The target is an SCP2 domain-containing protein from Actinomycetota.

Target sequence: MANFLTDEWFDAMIERAAGTIASPVITMTLQQTVTTDSTVVWHTIIAGGTVQIVRGEAATADVRLVTNLATAKGINDGTVSAQRAFLDGELQIGGDLNALMAAREALAGLTLFTP

Starting antibody Fv, with VH and VL each numbered sequentially: VH: QVQLVQSGAEMKKPGSSVKVSCKASGGSLSGYAVDWVRQAPGQGLEWMGGIFVFFDLPKYAEKFQGRLTITADRATNTAYMELSSLRFEDTAIYYCARINGKFKPNSPPAYWGQGTLVTVSS VL: DIVMTQSPLSLPVTPGEPASISCRSNQSLLRFDGKNYLNWYLQRPGQSPQVLIYFASKRAPGVPDRFSGSGSGTDFTLKISRVEAEDVGVYYCMQSLKYPKTFGPGTKVDIK

Here is the predicted structure of the unmutated complex.
Amino acid sequence: MANFLTDEWFDAMIERAAGTIASPVITMTLQQTVTTDSTVVWHTIIAGGTVQIVRGEAATADVRLVTNLATAKGINDGTVSAQRAFLDGELQIGGDLNALMAAREALAGLTLFTP
Amino acid sequence: QVQLVQSGAEMKKPGSSVKVSCKASGGSLSGYAVDWVRQAPGQGLEWMGGIFVFFDLPKYAEKFQGRLTITADRATNTAYMELSSLRFEDTAIYYCARINGKFKPNSPPAYWGQGTLVTVSS
Amino acid sequence: DIVMTQSPLSLPVTPGEPASISCRSNQSLLRFDGKNYLNWYLQRPGQSPQVLIYFASKRAPGVPDRFSGSGSGTDFTLKISRVEAEDVGVYYCMQSLKYPKTFGPGTKVDIK
């Protein structure tokens, strides 16, 4: 996998999302923010059975994930448990958590937090 | 608004166990942590542990690991703590409290039960 | 563990006068989200603790304007602008940044 949060990494994630099939009844937008000097934001749109990753802020999001760079890197390379980071307050979740749970299969491998 | 009602006072012998229940009404525990805090007579407040109910993720203060178990039952909207191998110094009022922020386990405990007196004596 | 200290430990007050309680932590309570994970509680005689202030400065619902919190990092203050008889009890600061969550030793506020 390309280096985390690089343009190449995003290109790979966008391609992976496009190859993902979701249940057509799932509709939600997830925004992920990694706080760093130049803060990195992207969002995932699930609608109509498809998944799309878009760089930048969403106009509206059903769910928001916020974390710091060290935590995000650890989750990405498997050295940090996302559930432990959540419990410890290092990965923060807000919004419609039922929507997040409903979308969990479609989001697998595409998000910093898979419940 | 959520209200927490705890089980009644307990008289226990050293070496035994106690289980305290904490039932919520007027709001769900799911999506929140429930913390357990105790207060020995004339003493301050001591956080013992908590459970994030939705993911069934307990966390314990190190001094209680091995003898404290915290659980929750989403169907009955009830959290529990069980403290084993009781000692005289475990005599205290035990409070449950639900945190304020949904899916924010580091939110402060905000809605408190009435407390449960546990007395450990021979 | 994050150690919380409070000053003073006992605070006799006259109704109508201001009161101030200091809380100090041995580590910064500021997280990357810009919040200080320091909270204030009042425990009145014979009652459960009641949250007064969230995140250093945000008053809990229903808490009167005479209570205010301030501070950042390691040093925090709770102020009561005009003490009333119902304000008697023990005030605790508490950090929720790291586990175990820890309370200060308490400040007992009594009428002179």
């Amino acid at each position: 996998m390309a280096n985390f949060l690089t343009d190449e990494w995003f290109d790979a994630m966008i391609e992976r999302a496009a190859g993902t099939i979701a249940s057509p009844v799932i509709t939600m937008t997830l925004q992920q923010t990694v706080t760093t000097d130049s803060t990195v934001v992207w969002h995932t749109i699930i609608a109509g059975g498809t998944v799309q990753i878009v760089r930048g802020e969403a106009a509206t999001a059903d769910v928001r994930l916020v974390t710091n760079l060290a935590t995000a890197k650890g989750i990405n390379d498997g050295t940090v448990s996302a559930q432990r980071a959540f419990l410890d307050g290092e990965l923060q979740i807000g919004g419609d958590l039922n929507a997040l749970m409903a979308a969990r299969e479609a989001l697998a491998g595409l998000t910093l937090f898979t419940p | 608004q959520v209200q927490l009602v705890q089980s009644g006072a307990e008289m226990k012998k050293p070496g035994s166990s106690v289980k305290v229940s904490c039932k919520a009404s007027g709001g769900s525990l799911s999506g929140y942590a429930v913390d357990w805090v105790r207060q020995a007579p004339g003493q301050g407040l001591e956080w013992m542990g908590g459970i994030f109910v939705f993911f069934d993720l307990p966390k314990y203060a190190e001094k209680f690991q091995g003898r404290l178990t915290i659980t929750a039952d989403r169907a009955t909207n009830t959290a529990y703590m069980e403290l084993s191998s009781l000692r005289f110094e475990d005599t205290a009022i035990y409070y449950c409290a639900r945190i304020n922020g949904k899916f924010k386990p580091n939110s402060p405990p905000a809605y408190w039960g009435q407390g449960t007196l546990v007395t450990v004596s021979s | 563990d994050i150690v919380m200290t409070q000053s003073p430990l006992s605070l006799p007050v006259t109704p109508g006068e201001p009161a101030s309680i200091s809380c100090r932590s041995n580590q910064s309570l500021l997280r990357f989200d810009g919040k200080n994970y320091l909270n204030w509680y009042l425990q009145r005689p014979g009652q459960s603790p009641q949250v007064l202030i969230y995140f250093a400065s945000k008053r809990a619902p229903g808490v009167p304007d005479r209570f205010s919190g301030s501070g950042s990092g390691t040093d925090f203050t709770l102020k009561i602008s005009r003490v009333e008889a119902e304000d008697v009890g023990v005030y605790y600061c508490m950090q929720s940044l790291k586990y175990p969550k820890t309370f200060g030793p308490g400040t007992k506020v009594d009428i002179k």

Every structure and effect described here comes from computational prediction, not measurement.

## Step 1: VH Lys104

Is binding impaired by VH Lys104→His?

Prediction: No, it is preserved. In CDR-H3, lysine hydrogen-bonds to the backbone of target Ile93, whereas histidine only grazes target Gln92. VH Phe54 gains packing against target Leu97, which may offset the lost bond. The starting design remains the baseline, the best design so far.

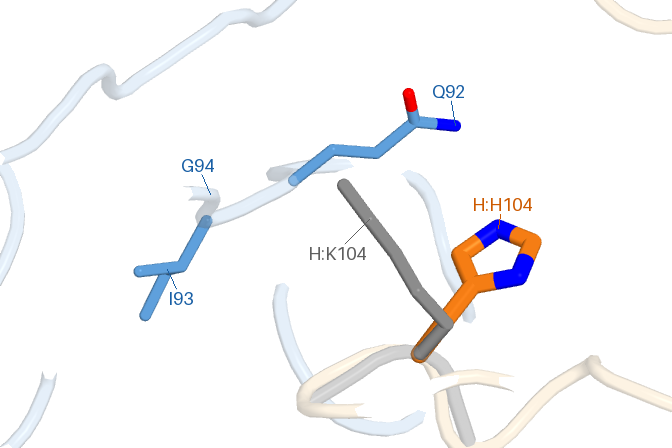
VH Lys104→His, with the old side chain gray, the new one orange, and target Gln92, Ile93 and Gly94 blue. Throughout, dashed lines are the polar contacts of just the one model drawn; a bond that most other predictions lack is treated as absent in the text.

## Step 2: VH Phe52, VL Arg31 and VL Phe32

Does combining VH Phe52→Met, VL Arg31→Trp and VL Phe32→Ile make the binder–target association less stable?

Prediction: Yes, far less stable. In the baseline, VH Phe52 rests against target Phe86. In CDR-L1, VL Arg31 hydrogen-bonds to the target backbone at Asp88 and Gly89 and forms a salt bridge with Glu90, while VL Phe32 covers target Val66, Thr67, Asn68, Glu90 and Gln92. The variant cannot be placed reliably on the target, so its contacts are unknown. No single substitution can be blamed, and none is kept.

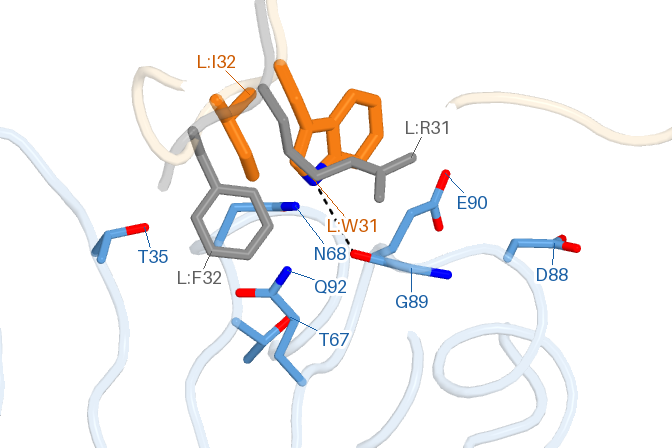
VL Arg31→Trp and VL Phe32→Ile near target Thr67, Asn68, Asp88, Gly89 and Glu90.

## Step 3: VL Asp33

If we swap in VL Asp33→Glu, does the binder hold onto the target any differently?

Prediction: Not really. This CDR-L1 aspartate touches and hydrogen-bonds to target Gln92, but the longer glutamate finds no lasting partner. Other contacts also lapse, including the VL Arg31 salt bridge. New packing by VH Phe54 and VH Phe55 around target Leu97 may compensate. The baseline stands.

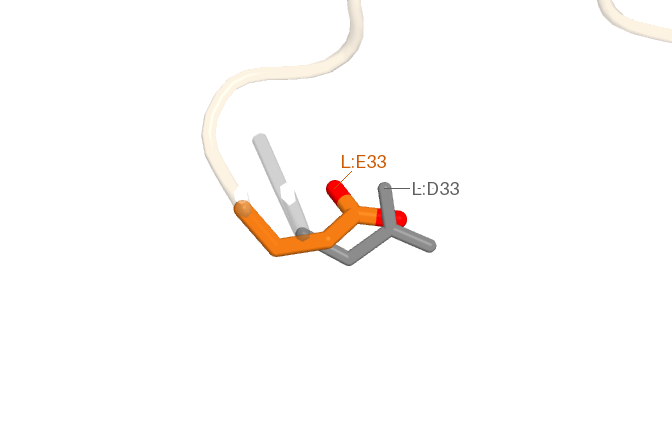
VL Asp33→Glu, with the previous binder overlaid on the new pose.

## Step 4: VH Pro58

Is complex formation favoured or disfavoured by VH Pro58→Thr?

Prediction: Favoured. This CDR-H2 proline only skims target Leu87, and threonine makes similarly faint contact with target Arg84 and Leu87. Nearby, VH Phe54 gains packing against target Leu97. Removing proline's backbone constraint may let the loop settle, but the same packing appears in steps 1 and 3 without a gain, so the explanation is incomplete. VH Thr58 joins the baseline.

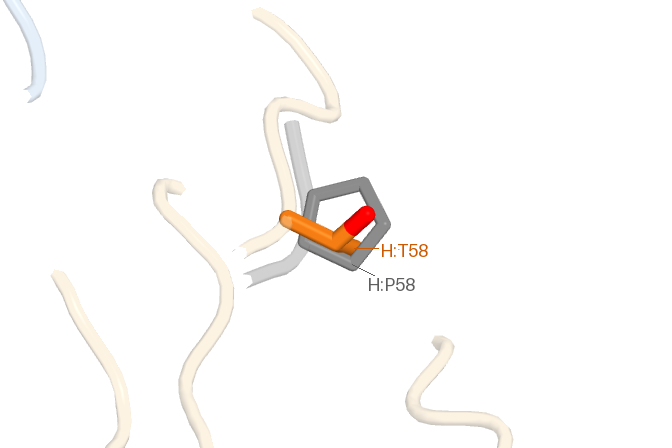
Close-up of VH Pro58→Thr.

## Step 5: VH Phe52

If VH Phe52→Tyr goes into the binder, is the complex more or less stable?

Prediction: Less stable. Either ring at this CDR-H2 position lies against target Phe86, so the contacts do not explain the difference. Tyrosine's hydroxyl may be costly to bury in such nonpolar surroundings. Phenylalanine stays.

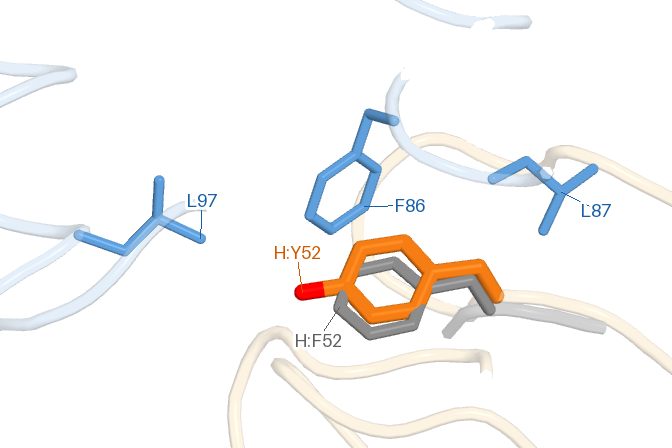
VH Phe52→Tyr beside target Phe86, Leu87 and Leu97.

## Step 6: VL Arg31

Does VL Arg31→Lys improve binding, or is it a liability?

Prediction: It is a liability. Lysine keeps the salt bridge to target Glu90, the packing against Gly89 and the backbone hydrogen bond to Asp88, but loses the bond to Gly89. A charged group held against this target loop may need the fuller hydrogen bonding that arginine provides. The baseline is unchanged.

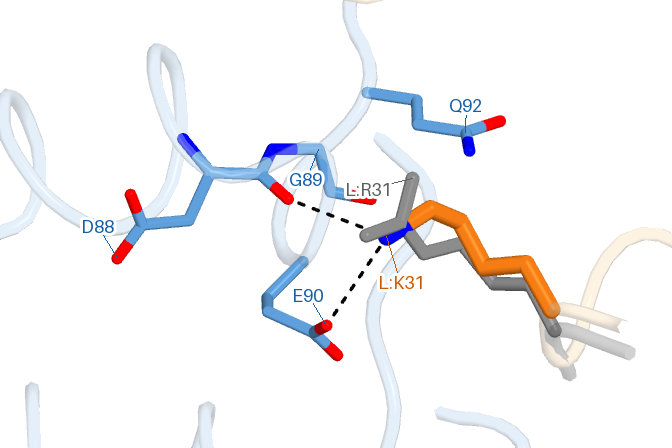
VL Arg31→Lys with target Asp88, Gly89, Glu90 and Gln92.

## Step 7: VH Phe103

Is binding impaired by VH Phe103→Asn?

Prediction: Not at all; it is greatly enhanced. In the baseline, this CDR-H3 phenylalanine leans on target Leu97. Asparagine keeps that contact and adds a hydrogen bond to the backbone of target Gly95, suggesting that a small polar residue suits this spot better than a bulky ring.

Elsewhere, VH Phe52 reaches target Leu97 and VH Phe54 reaches target Asn98. The predicted gain comes even though VH Lys59 loses its salt bridge to target Asp88, VH Lys104 its bond to target Ile93, and VL Asp33 its packing against target Gln92. VH Asn103 is carried forward.

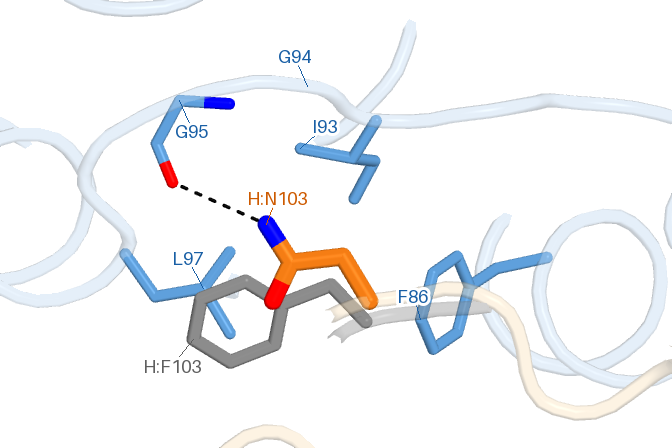
VH Phe103→Asn among target Phe86, Ile93, Gly94, Gly95 and Leu97.

## Step 8: VL Tyr99

Does VL Tyr99→His make the association less stable?

Prediction: No, stability is about the same. In CDR-L3, tyrosine sits against target Leu87 and Asp88 and hydrogen-bonds to the Leu87 backbone. Histidine bonds to target Asp88 instead, which VH Asn106 now also touches. The exchange appears even, and the baseline keeps tyrosine.

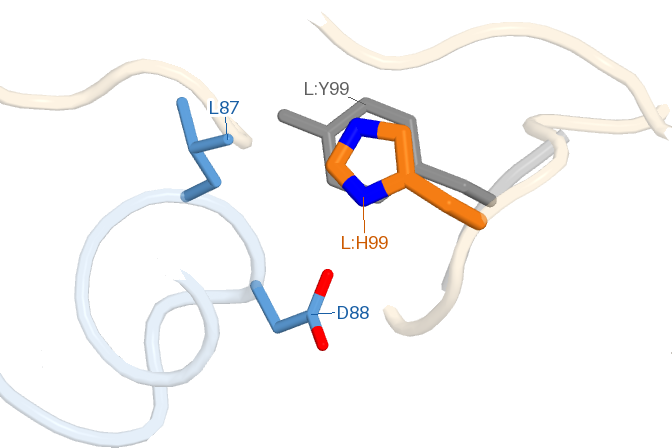
VL Tyr99→His beside target Leu87 and Asp88.

## Step 9: VH Ile99, VL Ala60 and VL Tyr99

If we swap in VH Ile99→Thr, VL Ala60→Phe and VL Tyr99→His, does the binder hold on any differently?

Prediction: Yes, it holds on better. Neither VH position 99 in CDR-H3 nor VL position 60 in CDR-L2 makes consistent target contact, before or after. VL His99 again bonds to target Asp88, this time retaining the packing against Leu87. Since histidine alone is neutral, one or both of the other substitutions probably help indirectly, though their roles cannot be separated. All three enter the baseline.

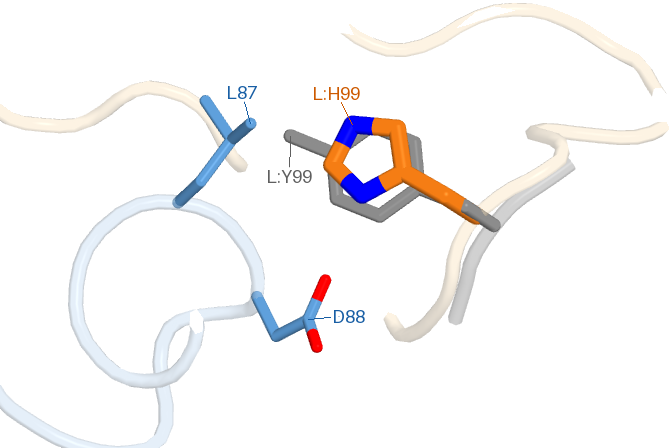
VL Tyr99→His in the combined variant, with target Leu87 and Asp88.

## Step 10: VH Leu57, VH Thr58 and VL Phe32

Is complex formation favoured or disfavoured by VH Leu57→Asp, VH Thr58→Ala and VL Phe32→Gln together?

Prediction: Strongly disfavoured. VH Asp57 keeps leucine's contacts with target Gln83 and Leu87 but puts a charge beside a nonpolar side chain. VH Ala58 loses a faint touch on target Leu87, and VL Gln32 gives up the ring's whole footprint. VH Asn106 and VL Asp33 lose their hydrogen bonds, although VH Asn103 gains one to the backbone of target Ile93. Lost packing and the new charge are both plausible causes, and the set is dropped.

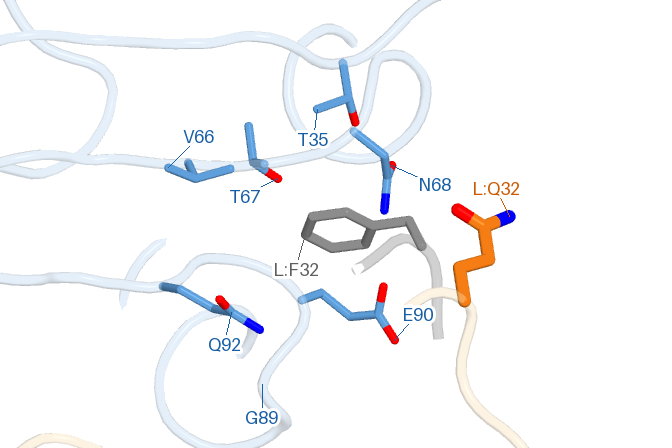
VL Phe32→Gln facing target Val66, Thr67, Asn68, Glu90 and Gln92.

## Step 11: VH Asn106

If VH Asn106→Tyr goes into the binder, is the complex more or less stable?

Prediction: About equally stable. This CDR-H3 asparagine hydrogen-bonds to the backbone of target Gly89, whereas tyrosine lies across target Asp88, Gly89 and Gln92. Broader packing seems to make up for the bond. The baseline retains asparagine.

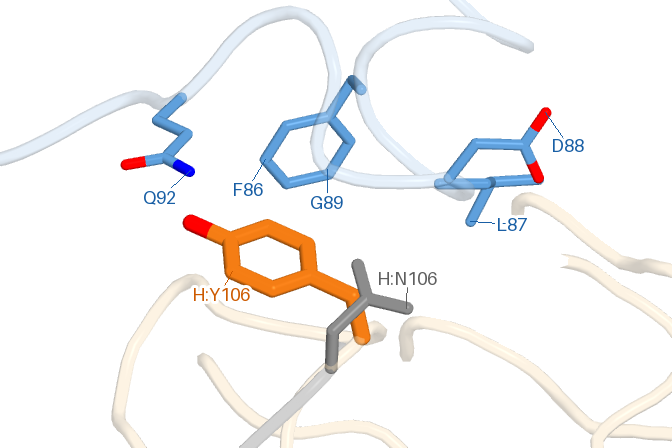
VH Asn106→Tyr near target Asp88, Gly89 and Gln92.

## Step 12: VL Phe32

Does VL Phe32→Asn improve binding, or is it a liability?

Prediction: It is a liability. Phenylalanine spans the target strand from Val66 to Asn68, plus Glu90 and Gln92, while asparagine merely brushes Asn68. VL Asp33 and VH Asn103 lose their hydrogen bonds, and the bond from VH Asn106 moves from target Gly89 to Asp88. A small amide apparently cannot cover this surface as the ring does, so phenylalanine stays.

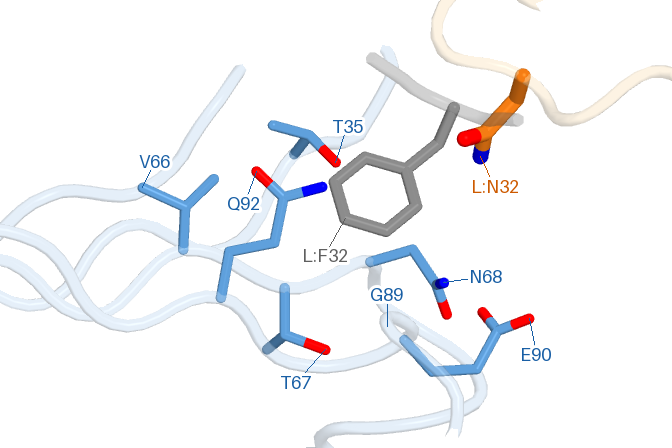
VL Phe32→Asn with target Val66, Thr67, Asn68, Glu90 and Gln92.

## Step 13: VH Phe55

Is binding impaired by VH Phe55→Arg?

Prediction: Yes, severely. This CDR-H2 ring nestles among target Phe86, Leu97, Met101, Phe113 and Pro115, and arginine retains only the Met101 contact. The hydrophobic pocket probably offers too little to repay stripping water from a charged group. The baseline stands.

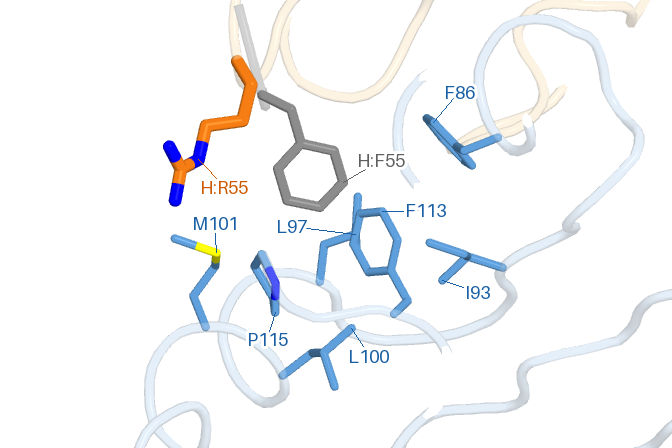
VH Phe55→Arg among target Phe86, Leu97, Met101, Phe113 and Pro115.

## Step 14: VH Phe52, VH Leu57 and VL Asp33

Does combining VH Phe52→Trp, VH Leu57→Tyr and VL Asp33→Ser make the association less stable?

Prediction: Yes, much less stable. In the baseline, VH Phe52 meets target Phe86 and Leu97, VH Leu57 meets target Gln83 and Leu87, and VL Asp33 hydrogen-bonds to target Gln92. Two larger side chains might crowd CDR-H2, but the modelled complex is too uncertain to show this. None of the substitutions is kept.

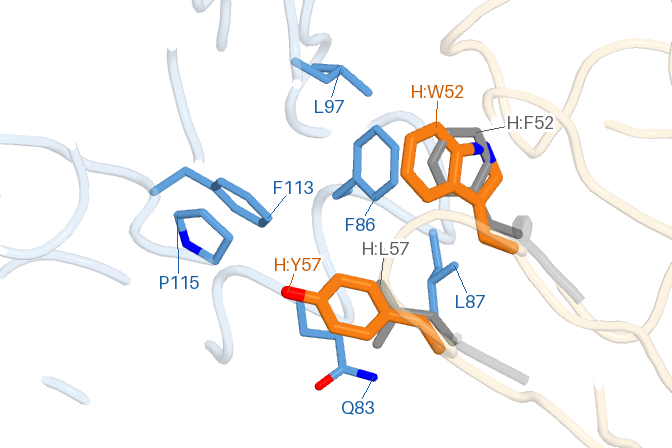
VH Phe52→Trp and VH Leu57→Tyr near target Gln83, Phe86, Leu87 and Leu97.

## Step 15: VL Arg31

If we swap in VL Arg31→Leu, does the binder hold on any differently?

Prediction: Not really; it holds much as before. Leucine still rests against target Gly89 but loses arginine's hydrogen bonds and salt bridge. VL Lys98 now pairs with target Glu90, and VH Asn106 shifts its backbone bond from target Gly89 to Asp88. This compensation, with no charge to accommodate at VL position 31, may explain why leucine is tolerated where lysine is not. Arginine remains in the baseline.

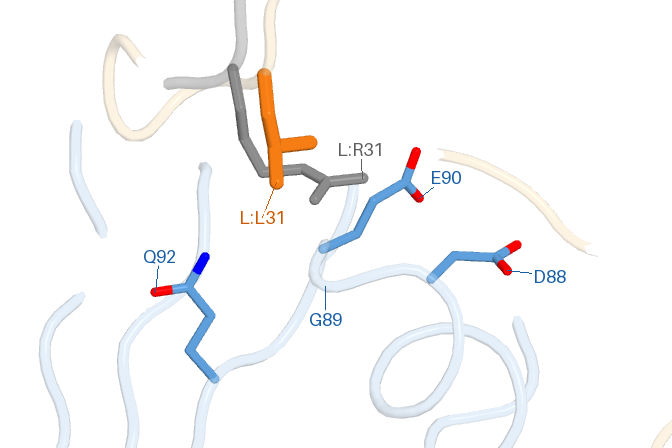
VL Arg31→Leu beside target Asp88, Gly89, Glu90 and Gln92.

## The resulting design

The best design comes from step 9 and is predicted to bind far better than the starting Fv. It carries Pro58→Thr, Ile99→Thr and Phe103→Asn in VH, and Ala60→Phe and Tyr99→His in VL.

Final sequence: VH: QVQLVQSGAEMKKPGSSVKVSCKASGGSLSGYAVDWVRQAPGQGLEWMGGIFVFFDLTKYAEKFQGRLTITADRATNTAYMELSSLRFEDTAIYYCARTNGKNKPNSPPAYWGQGTLVTVSS VL: DIVMTQSPLSLPVTPGEPASISCRSNQSLLRFDGKNYLNWYLQRPGQSPQVLIYFASKRFPGVPDRFSGSGSGTDFTLKISRVEAEDVGVYYCMQSLKHPKTFGPGTKVDIK

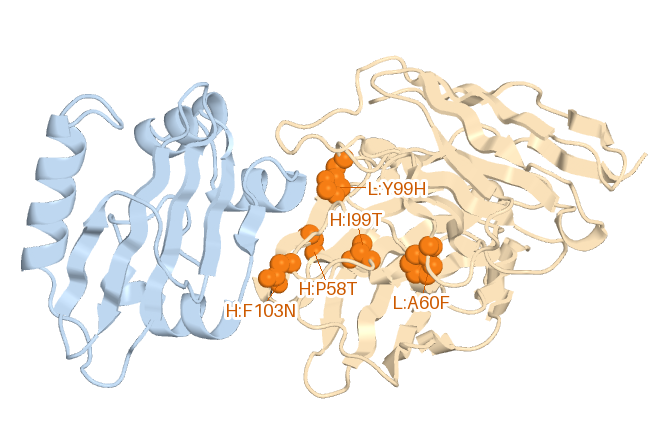
The final complex, with the target pale blue, the binder pale orange and the substituted side chains as orange spheres.

## What this target wants

The predictions favour phenylalanines at VH positions 52 and 55 against the hydrophobic patch around target Phe86 and Leu97, and another at VL position 32 across the target's Val66–Asn68 strand. They prefer asparagine at VH position 103, within hydrogen-bonding reach of the target backbone, and threonine over proline at VH position 58. VH Thr99, VL Phe60 and VL His99 are supported only as a set.

Around the target's Asp88–Ile93 stretch, several hydrogen bonds appear exchangeable for other contacts, and VL position 31 accepts arginine or leucine. The predictions argue against lysine there, a hydroxyl on the VH Phe52 ring, a small polar replacement for VL Phe32 and, especially, arginine in the pocket filled by VH Phe55.